Side-chain replacements in a nanobody against a DUF4304 protein

The starting design was a nanobody modelled against a DUF4304 domain-containing protein from Pseudomonadota. All structures and effects on binding described here came from prediction, not from laboratory measurement. Residues are numbered sequentially along each chain, without an antibody numbering scheme.

Target: MTDEEIDRLLTLPKTVLNPRARGKIERGARKINYDLSSDAGRFSLYIRQNVRISFNFSCGLLYFGQAGAEKITLARYNGSDHPHANAIEESGRTIHGCHIHKATARYIAAGMKPESYAELTSRYTDLRGAIVALVDDCRITGLPSSLTETDTSHAQAQLELFDDSDN

Starting binder: QVQLVESGGGLVQPGGSLRLSCAASRSISSSYDVGWYRQAPGKERESVASHEVLFGPLYADSVKGRFTISRDNAKNTVYLQMNSLKPEDTAVYYCTTVLVSTGERSWGQGTQVTVSS

The predicted pose of the binder on its target:
Amino acid sequence: MTDEEIDRLLTLPKTVLNPRARGKIERGARKINYDLSSDAGRFSLYIRQNVRISFNFSCGLLYFGQAGAEKITLARYNGSDHPHANAIEESGRTIHGCHIHKATARYIAAGMKPESYAELTSRYTDLRGAIVALVDDCRITGLPSSLTETDTSHAQAQLELFDDSDN
Amino acid sequence: QVQLVESGGGLVQPGGSLRLSCAASRSISSSYDVGWYRQAPGKERESVASHEVLFGPLYADSVKGRFTISRDNAKNTVYLQMNSLKPEDTAVYYCTTVLVSTGERSWGQGTQVTVSS
Repeated sequence: MTDEEIDRLLTLPKTVLNPRARGKIERGARKINYDLSSDAGRFSLYIRQNVRISFNFSCGLLYFGQAGAEKITLARYNGSDHPHANAIEESGRTIHGCHIHKATARYIAAGMKPESYAELTSRYTDLRGAIVALVDDCRITGLPSSLTETDTSHAQAQLELFDDSDN
Repeated sequence: QVQLVESGGGLVQPGGSLRLSCAASRSISSSYDVGWYRQAPGKERESVASHEVLFGPLYADSVKGRFTISRDNAKNTVYLQMNSLKPEDTAVYYCTTVLVSTGERSWGQGTQVTVSS
């Protein structure tokens, strides 16, 4: 898989098949998965957050290929709980804070996890912000509006807050 | 602060059903995680069910398949449908909300559920 193929798959329009998916708690983490369809086959969006450590979260995009025979993580949007170091680029330099992993041909060729490469980001500070960033970057439609309302939630709270909304 | 008022508690026989309601003083739309906790005498308060903005409905293992949480945003009301009730479900049930943007939590006063013959 080439970097050009990865970039195409990342930006290909994707539509949610199961917008009423249910979450679960498993091994101390909240989890939910959305199945996605596209012209290039099936994807999955996974969302995870530790029940006790709010900044320990991740959401990511999985690709299964046209026939469902592949399973590759193309992108992963992480919280700030764990520092990360890129094994190939600037070996030994540690990234602290929220960071985005992306699959690359060079890490695949090195026999490492495809999405091992990460870059520090300031585009989000919480899980909802990470979901908004991923959805925008990866052109996902059909998710429940509640997942992407970080700014709407604040604006909604402003419209509802005043003395009627503050007790 | 969201004010929360629970209703629907009472005495019921094993195997019976109850529906708890929780009226909120303001909109509990996509801005709030909502949930039910319970506390039996001599025990710690425990989560029973939640309806979270990001994760949808979540249940304690002890109530899965028997309890259903829902919310009606038009009525600003949270429900807990409790079926196949057992004596060990006896507790004070508390409604709670969390404003997702701040983590601010509000609690209701609680409603007693007693399951006994």

The binder made most of its contacts through CDR2. Its F55 lay among target residues R30, K31, I32, I47, R48, Q49 and L127, with a backbone-to-backbone hydrogen bond to target G23. Binder L54 met target L127, R128, I131 and L147, while binder L58 rested against target G23, K24, I25 and R30. Binder E52 formed a salt bridge with target R30, and in CDR1, S30 hydrogen-bonded to target R128 and E149. This design was the first reference, the best so far, on which variants were built and against which they were judged.

The variant S27D/V53A/F55Q scored far below the reference. The model could not place it reliably on the target. Binder S27 had only grazed target E160, but V53 had rested against target S146, with a backbone hydrogen bond, and F55 had been broadly engaged. Trading an aromatic ring for a polar amide plausibly cost nonpolar contact, although the replacements could not be judged separately.

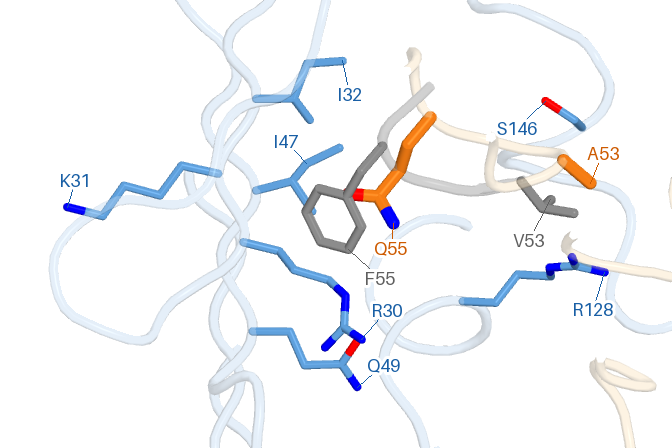
Binder F55Q and V53A, laid onto the earlier pose near target R30, I32, I47 and S146, with old side chains gray, new ones orange and target residues blue. These views use one predicted model apiece and draw its polar contacts as dashes; only those that persist from model to model count as bonds in the text.

R26N/S31H/F55N was heavily disfavored by the calculation. No dependable binding geometry emerged. In CDR1, R26 had only brushed the target near E160 and L161, and S31 had done the same at target S153. The likelier cause was therefore at binder position 55, where a short, polar asparagine would cover target I32, I47 and L127 poorly.

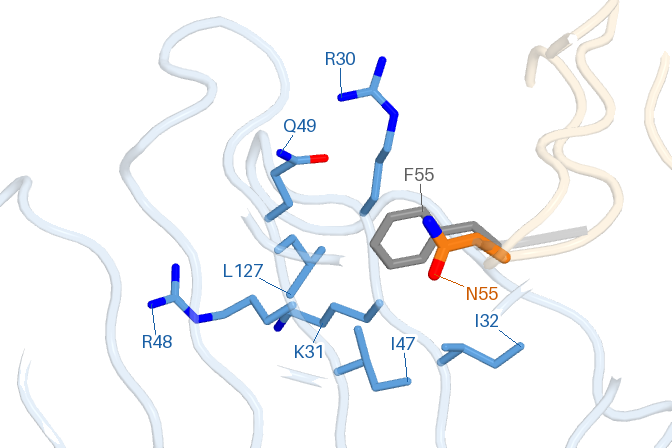
Binder F55N, superimposed on the earlier pose among target R30, I32, I47 and L127.

R26N/E52M was predicted to destabilize the complex severely. Its position on the target was uncertain. Methionine could offer nonpolar contact to target R30, but it could not replace the negative charge with which binder E52 had formed the salt bridge. That loss was a reasonable explanation, though a contribution from R26N could not be excluded.

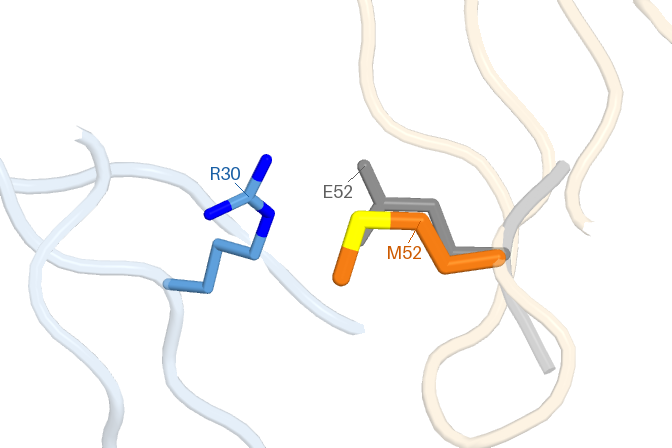
Binder E52M beside target R30, with the variant overlaid on the earlier pose.

S31N/V98R/L99Y scored above the reference. The binder shifted, and its light CDR1 contact at position 31 moved from target S153 to D151. In CDR3, neither V98 nor L99 had made steady contact. Now Y99 lay against target H154, while R98 came near target R30, a pairing of positive charges that would ordinarily repel. The new ring contact may have helped, but no single replacement could be credited. All three were carried forward in the new reference.

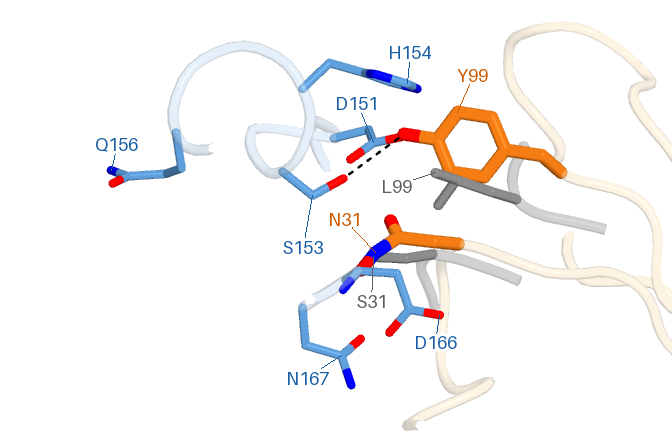
Binder S31N and L99Y, with target D151, S153, H154 and Q156.

With R26Y/F55D, binding was predicted to weaken sharply. The model settled on no trustworthy arrangement. Binder R26 had no steady contact in this reference, whereas F55 retained its extensive ones. Aspartate might seem suited to target R30, K31 and R48, but the site also included target I32, I47 and L127. Removing the ring and taking a charge out of water beside those residues was probably costly.

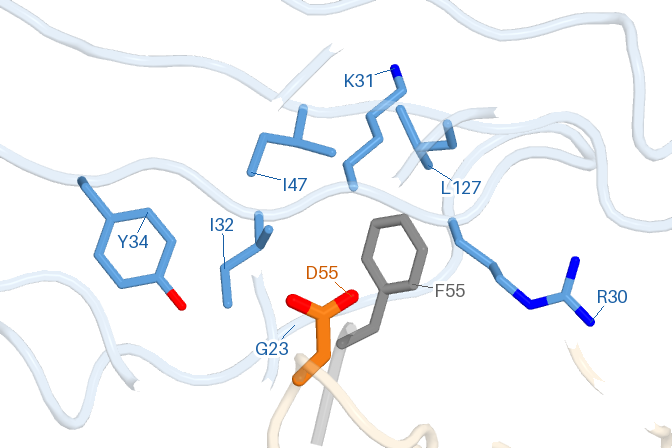
Binder F55D, laid onto the earlier pose near target G23, R30, I32, I47 and L127.

The calculation favored S29N/S30N. The binder again adjusted its position. Its S29 had lacked a steady partner, but N29 reached target D151. Binder N30 kept the backbone hydrogen bond to target R128 and exchanged the bond to target E149 for close contact and a backbone hydrogen bond with D151. Asparagine reaches farther than serine and can both donate and accept hydrogen bonds, which may have suited this polar target loop. The pair was kept, and this variant became the reference.

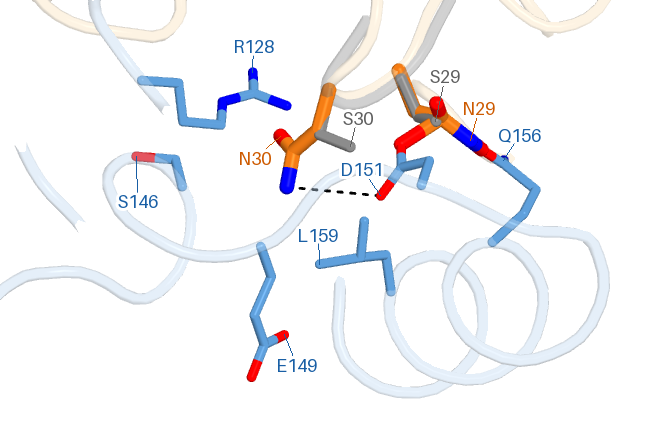
Binder S29N and S30N near target R128, E149 and D151, with the old binder laid onto the new pose.

S101N, in CDR3, scored below the reference. Binder S101 had sat snugly against target D126, whereas asparagine made only glancing contact. Elsewhere, binder L58 gained contact with target R30, and binder L54 lost contact with target R128. The larger side chain may have fitted poorly beside target D126, with effects reaching into CDR2.

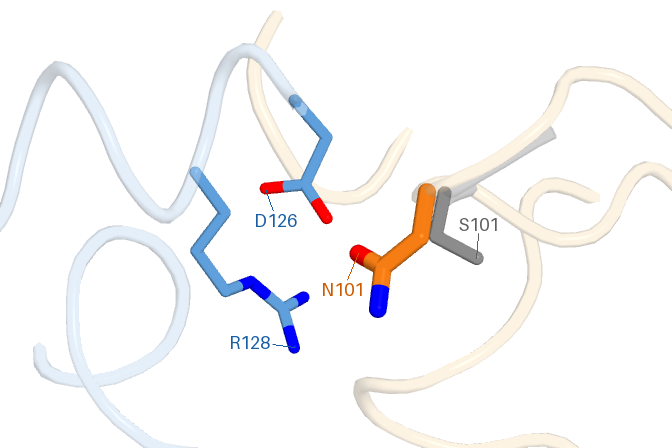
Binder S101N, with target D126 and R128.

Restoring serine with N31S left predicted binding essentially unchanged. Binder N31 had lightly touched target R128, T150 and D151, and serine instead hydrogen-bonded to D151. As the binder shifted, its S101 gained a hydrogen bond to target D126, but its N30 lost close contact with target D151. These changes may have offset one another, so extra hydrogen bonds did not guarantee a better design. The reference kept N31.

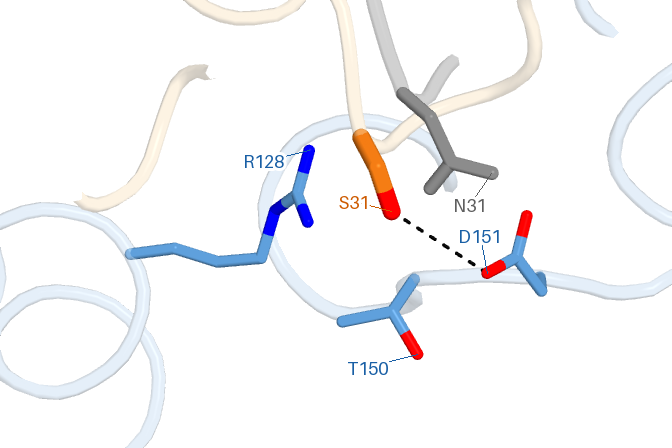
Binder N31S beside target R128, T150 and D151.

N31D/F55H was predicted to weaken binding greatly. The calculation could not locate the binder with confidence. Aspartate put a negative charge where binder N31 had skimmed the target near the acidic D151. Histidine preserved an aromatic ring at binder position 55, but a smaller and more polar one. Either could have hurt, though the far broader contacts of F55 made its replacement the stronger suspect.

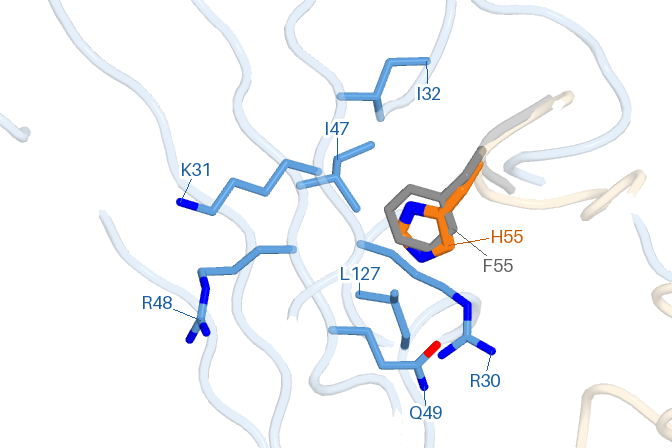
Binder F55H, superimposed on the earlier pose among target R30, I32, I47, Q49 and L127.

I28F was predicted to stabilize the complex. Neither isoleucine nor phenylalanine at this CDR1 position made steady contact with the target, so direct contacts did not explain the gain. The binder did shift, and the larger ring may have acted indirectly by altering the shape of the loop. F28 became part of the reference.

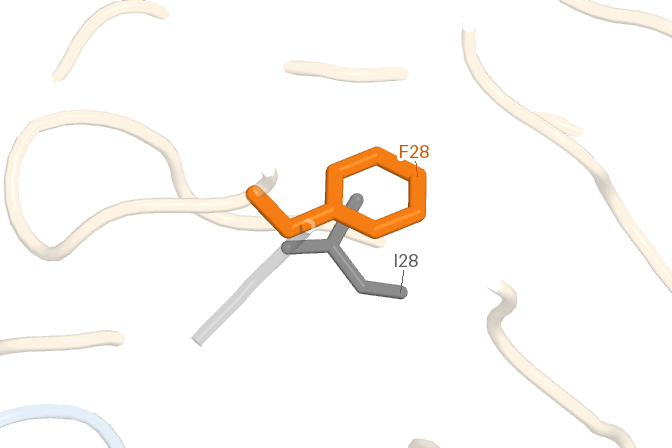
Binder I28F, with no target residue close enough to be drawn.

S27G/Y59N/T102R was disfavored by the calculation. Binder position 27 had no steady partner before or after, and Y59N removed a faint contact with target D164. In CDR3, R102 formed a salt bridge with target D126 in place of the backbone hydrogen bond from T102 to target S54. Meanwhile the binder moved, and its N30 lost hydrogen bonds involving target R128 and E149. The new charge pair apparently did not make up for the combined losses.

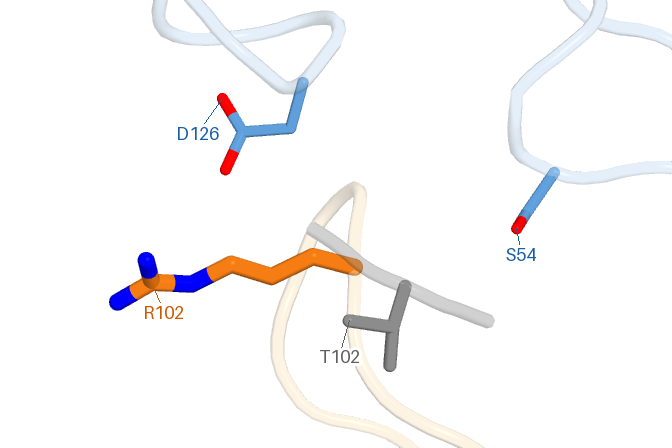
Binder T102R, with target S54 and D126.

L54F/L58S/R98F fell far below the reference in the calculation. No reliable complex was obtained. Binder L54 had nestled against target L127, R128 and L147, and binder L58 had covered target G23, K24 and I25. Binder R98, despite its proximity to target R30, had hydrogen-bonded to target Q49. Serine would give up much of the nonpolar surface at position 58, and phenylalanine at 98 could not supply that hydrogen bond, but the responsibility could not be divided among the three replacements.

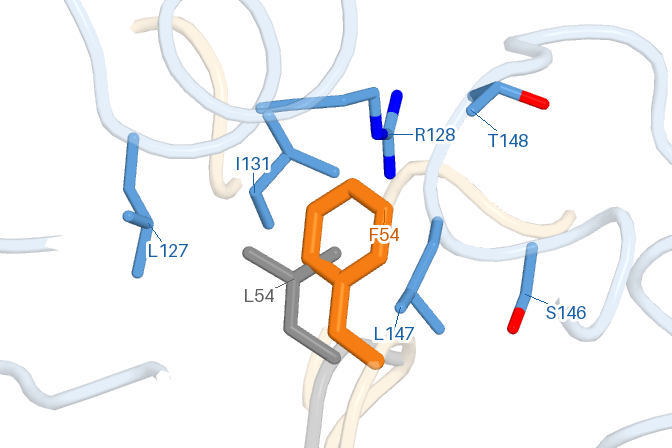
Binder L54F, laid onto the earlier pose near target L127, R128, I131 and L147.

S101G was predicted to destabilize the complex. Without the serine side chain, close contact with target D126 dwindled and the binder shifted. Glycine may also have loosened CDR3. Since the larger asparagine had also weakened this contact and scored below its reference, serine appeared to be about the size this position needed.

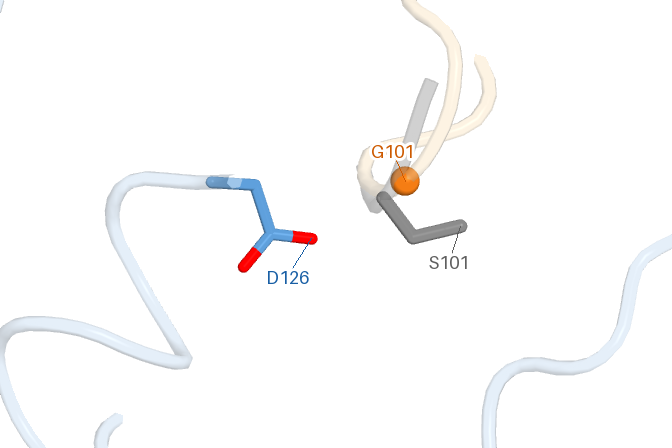
Binder S101G beside target D126, with the old binder overlaid on the new pose.

The calculation also disfavored G103S. Both glycine and serine only brushed target S54, but the binder moved and neighboring CDR3 interactions disappeared. Binder R98 lost its hydrogen bond to target Q49, S101 its close contact with target D126, and T102 its backbone hydrogen bond to target S54. Glycine permits backbone angles that other residues adopt with difficulty, so G103 may have allowed the loop shape that supported these contacts.

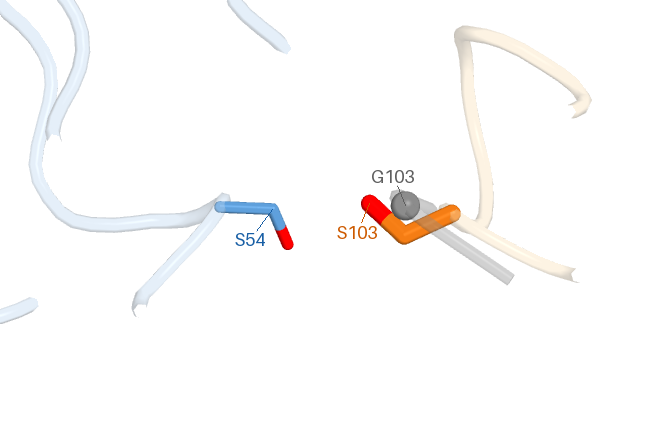
Binder G103S, with target S54.

F55A scored far below the reference. The model no longer found a convincing placement. This lone replacement removed the ring that had lain against target I32, I47, L127 and their neighbors, without adding polarity or charge. Alanine could in principle still make the backbone hydrogen bond to target G23, so the result pointed to the ring itself. It also offered a common explanation for the earlier variants lacking F55.

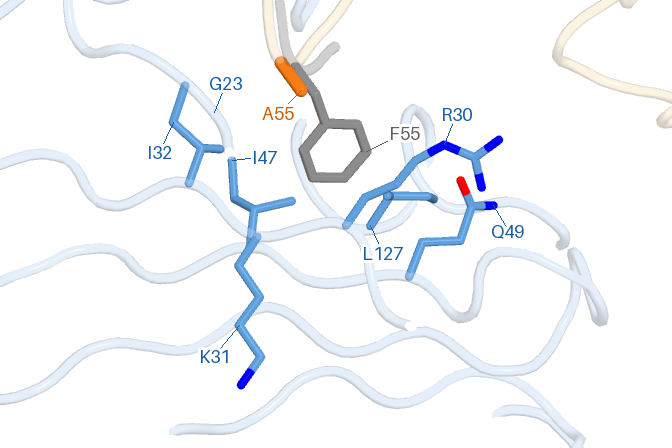
Binder F55A, superimposed on the earlier pose near target G23, R30, I32, I47 and L127.

For L54Q/P57W, the calculation predicted much weaker binding. The binder shifted, and its Q54 kept contact with target L127 but lost the contacts leucine had made with target R128 and L147. Binder W57 extended the proline's contact with target F162 to D163 and D164. A polar amide probably suited the leucine-lined patch poorly, although replacing a rigid proline with bulky tryptophan could also have disturbed CDR2.

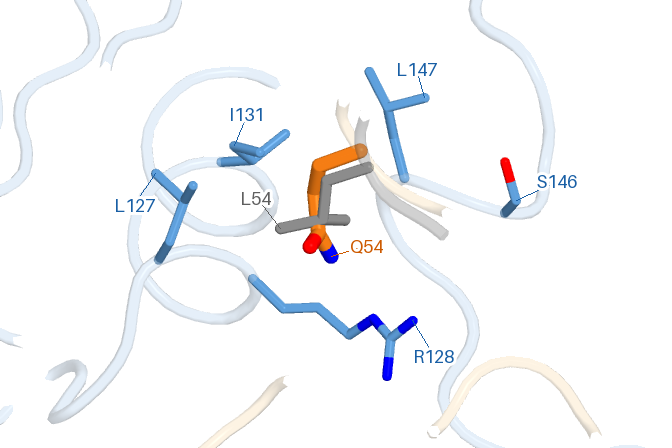
Binder L54Q among target L127, R128, I131 and L147.

L54F/L58F/R105I scored about level with the reference. Binder F54 kept the leucine's partners and added target I131, F58 still covered target G23, K24 and I25, and I105 removed a positive charge near target R30. In the shifted complex, binder N30 and N31 gained contacts with target T150, and binder Y59 hydrogen-bonded to the backbone of target F162. However, hydrogen bonds from binder V53 to target S146 and binder R98 to target Q49 were lost. Phenylalanine could thus be accommodated at 54, suggesting that the earlier L54F/L58S/R98F result owed more to the other replacements. The reference was retained.

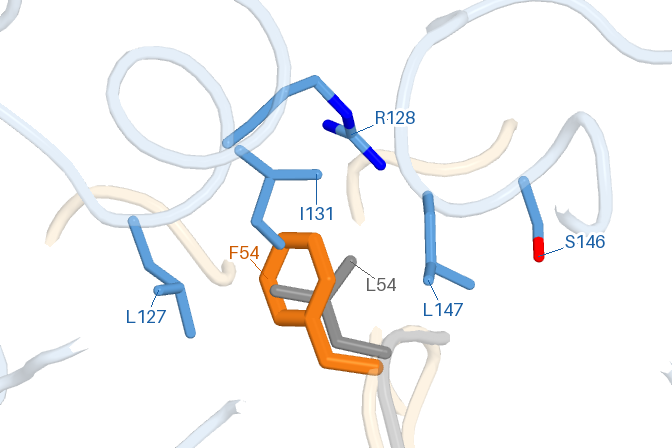
Binder L54F, with target L127, R128, I131, S146 and L147.

The best design overall carried I28F/S29N/S30N/S31N/V98R/L99Y. It scored far above the starting design, and its interface was predicted with confidence.

Final binder: QVQLVESGGGLVQPGGSLRLSCAASRSFNNNYDVGWYRQAPGKERESVASHEVLFGPLYADSVKGRFTISRDNAKNTVYLQMNSLKPEDTAVYYCTTRYVSTGERSWGQGTQVTVSS

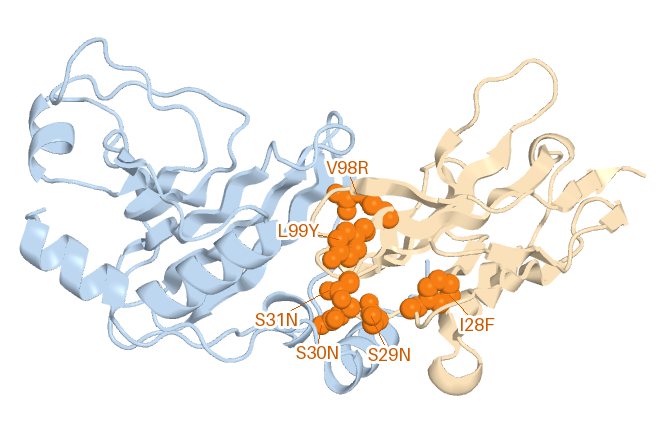
The whole final complex, with the target pale blue, the binder pale orange and side chains that differ from the start shown as orange spheres.

Against this target, the predictions favored an intact CDR2 core. The clearest requirement was phenylalanine at binder position 55, against target I32, I47, L127 and their neighbors. Large nonpolar side chains, leucine or phenylalanine, suited binder position 54 near target L127 and L147, and position 58 near target I25. An acidic residue at binder 52, paired with target R30, also seemed worth keeping, though it was never tested alone.

Around that core, the predictions favored asparagines at binder 29 and 30 facing the target loop from E149 to T152, and phenylalanine at 28, while 31 accepted serine or asparagine. In CDR3, they favored R98 and Y99, supported only as part of a combination, together with serine at 101 beside target D126 and glycine at 103. The changes to avoid were small or polar replacements in the nonpolar core, resizing binder S101, and adding a side chain at binder G103.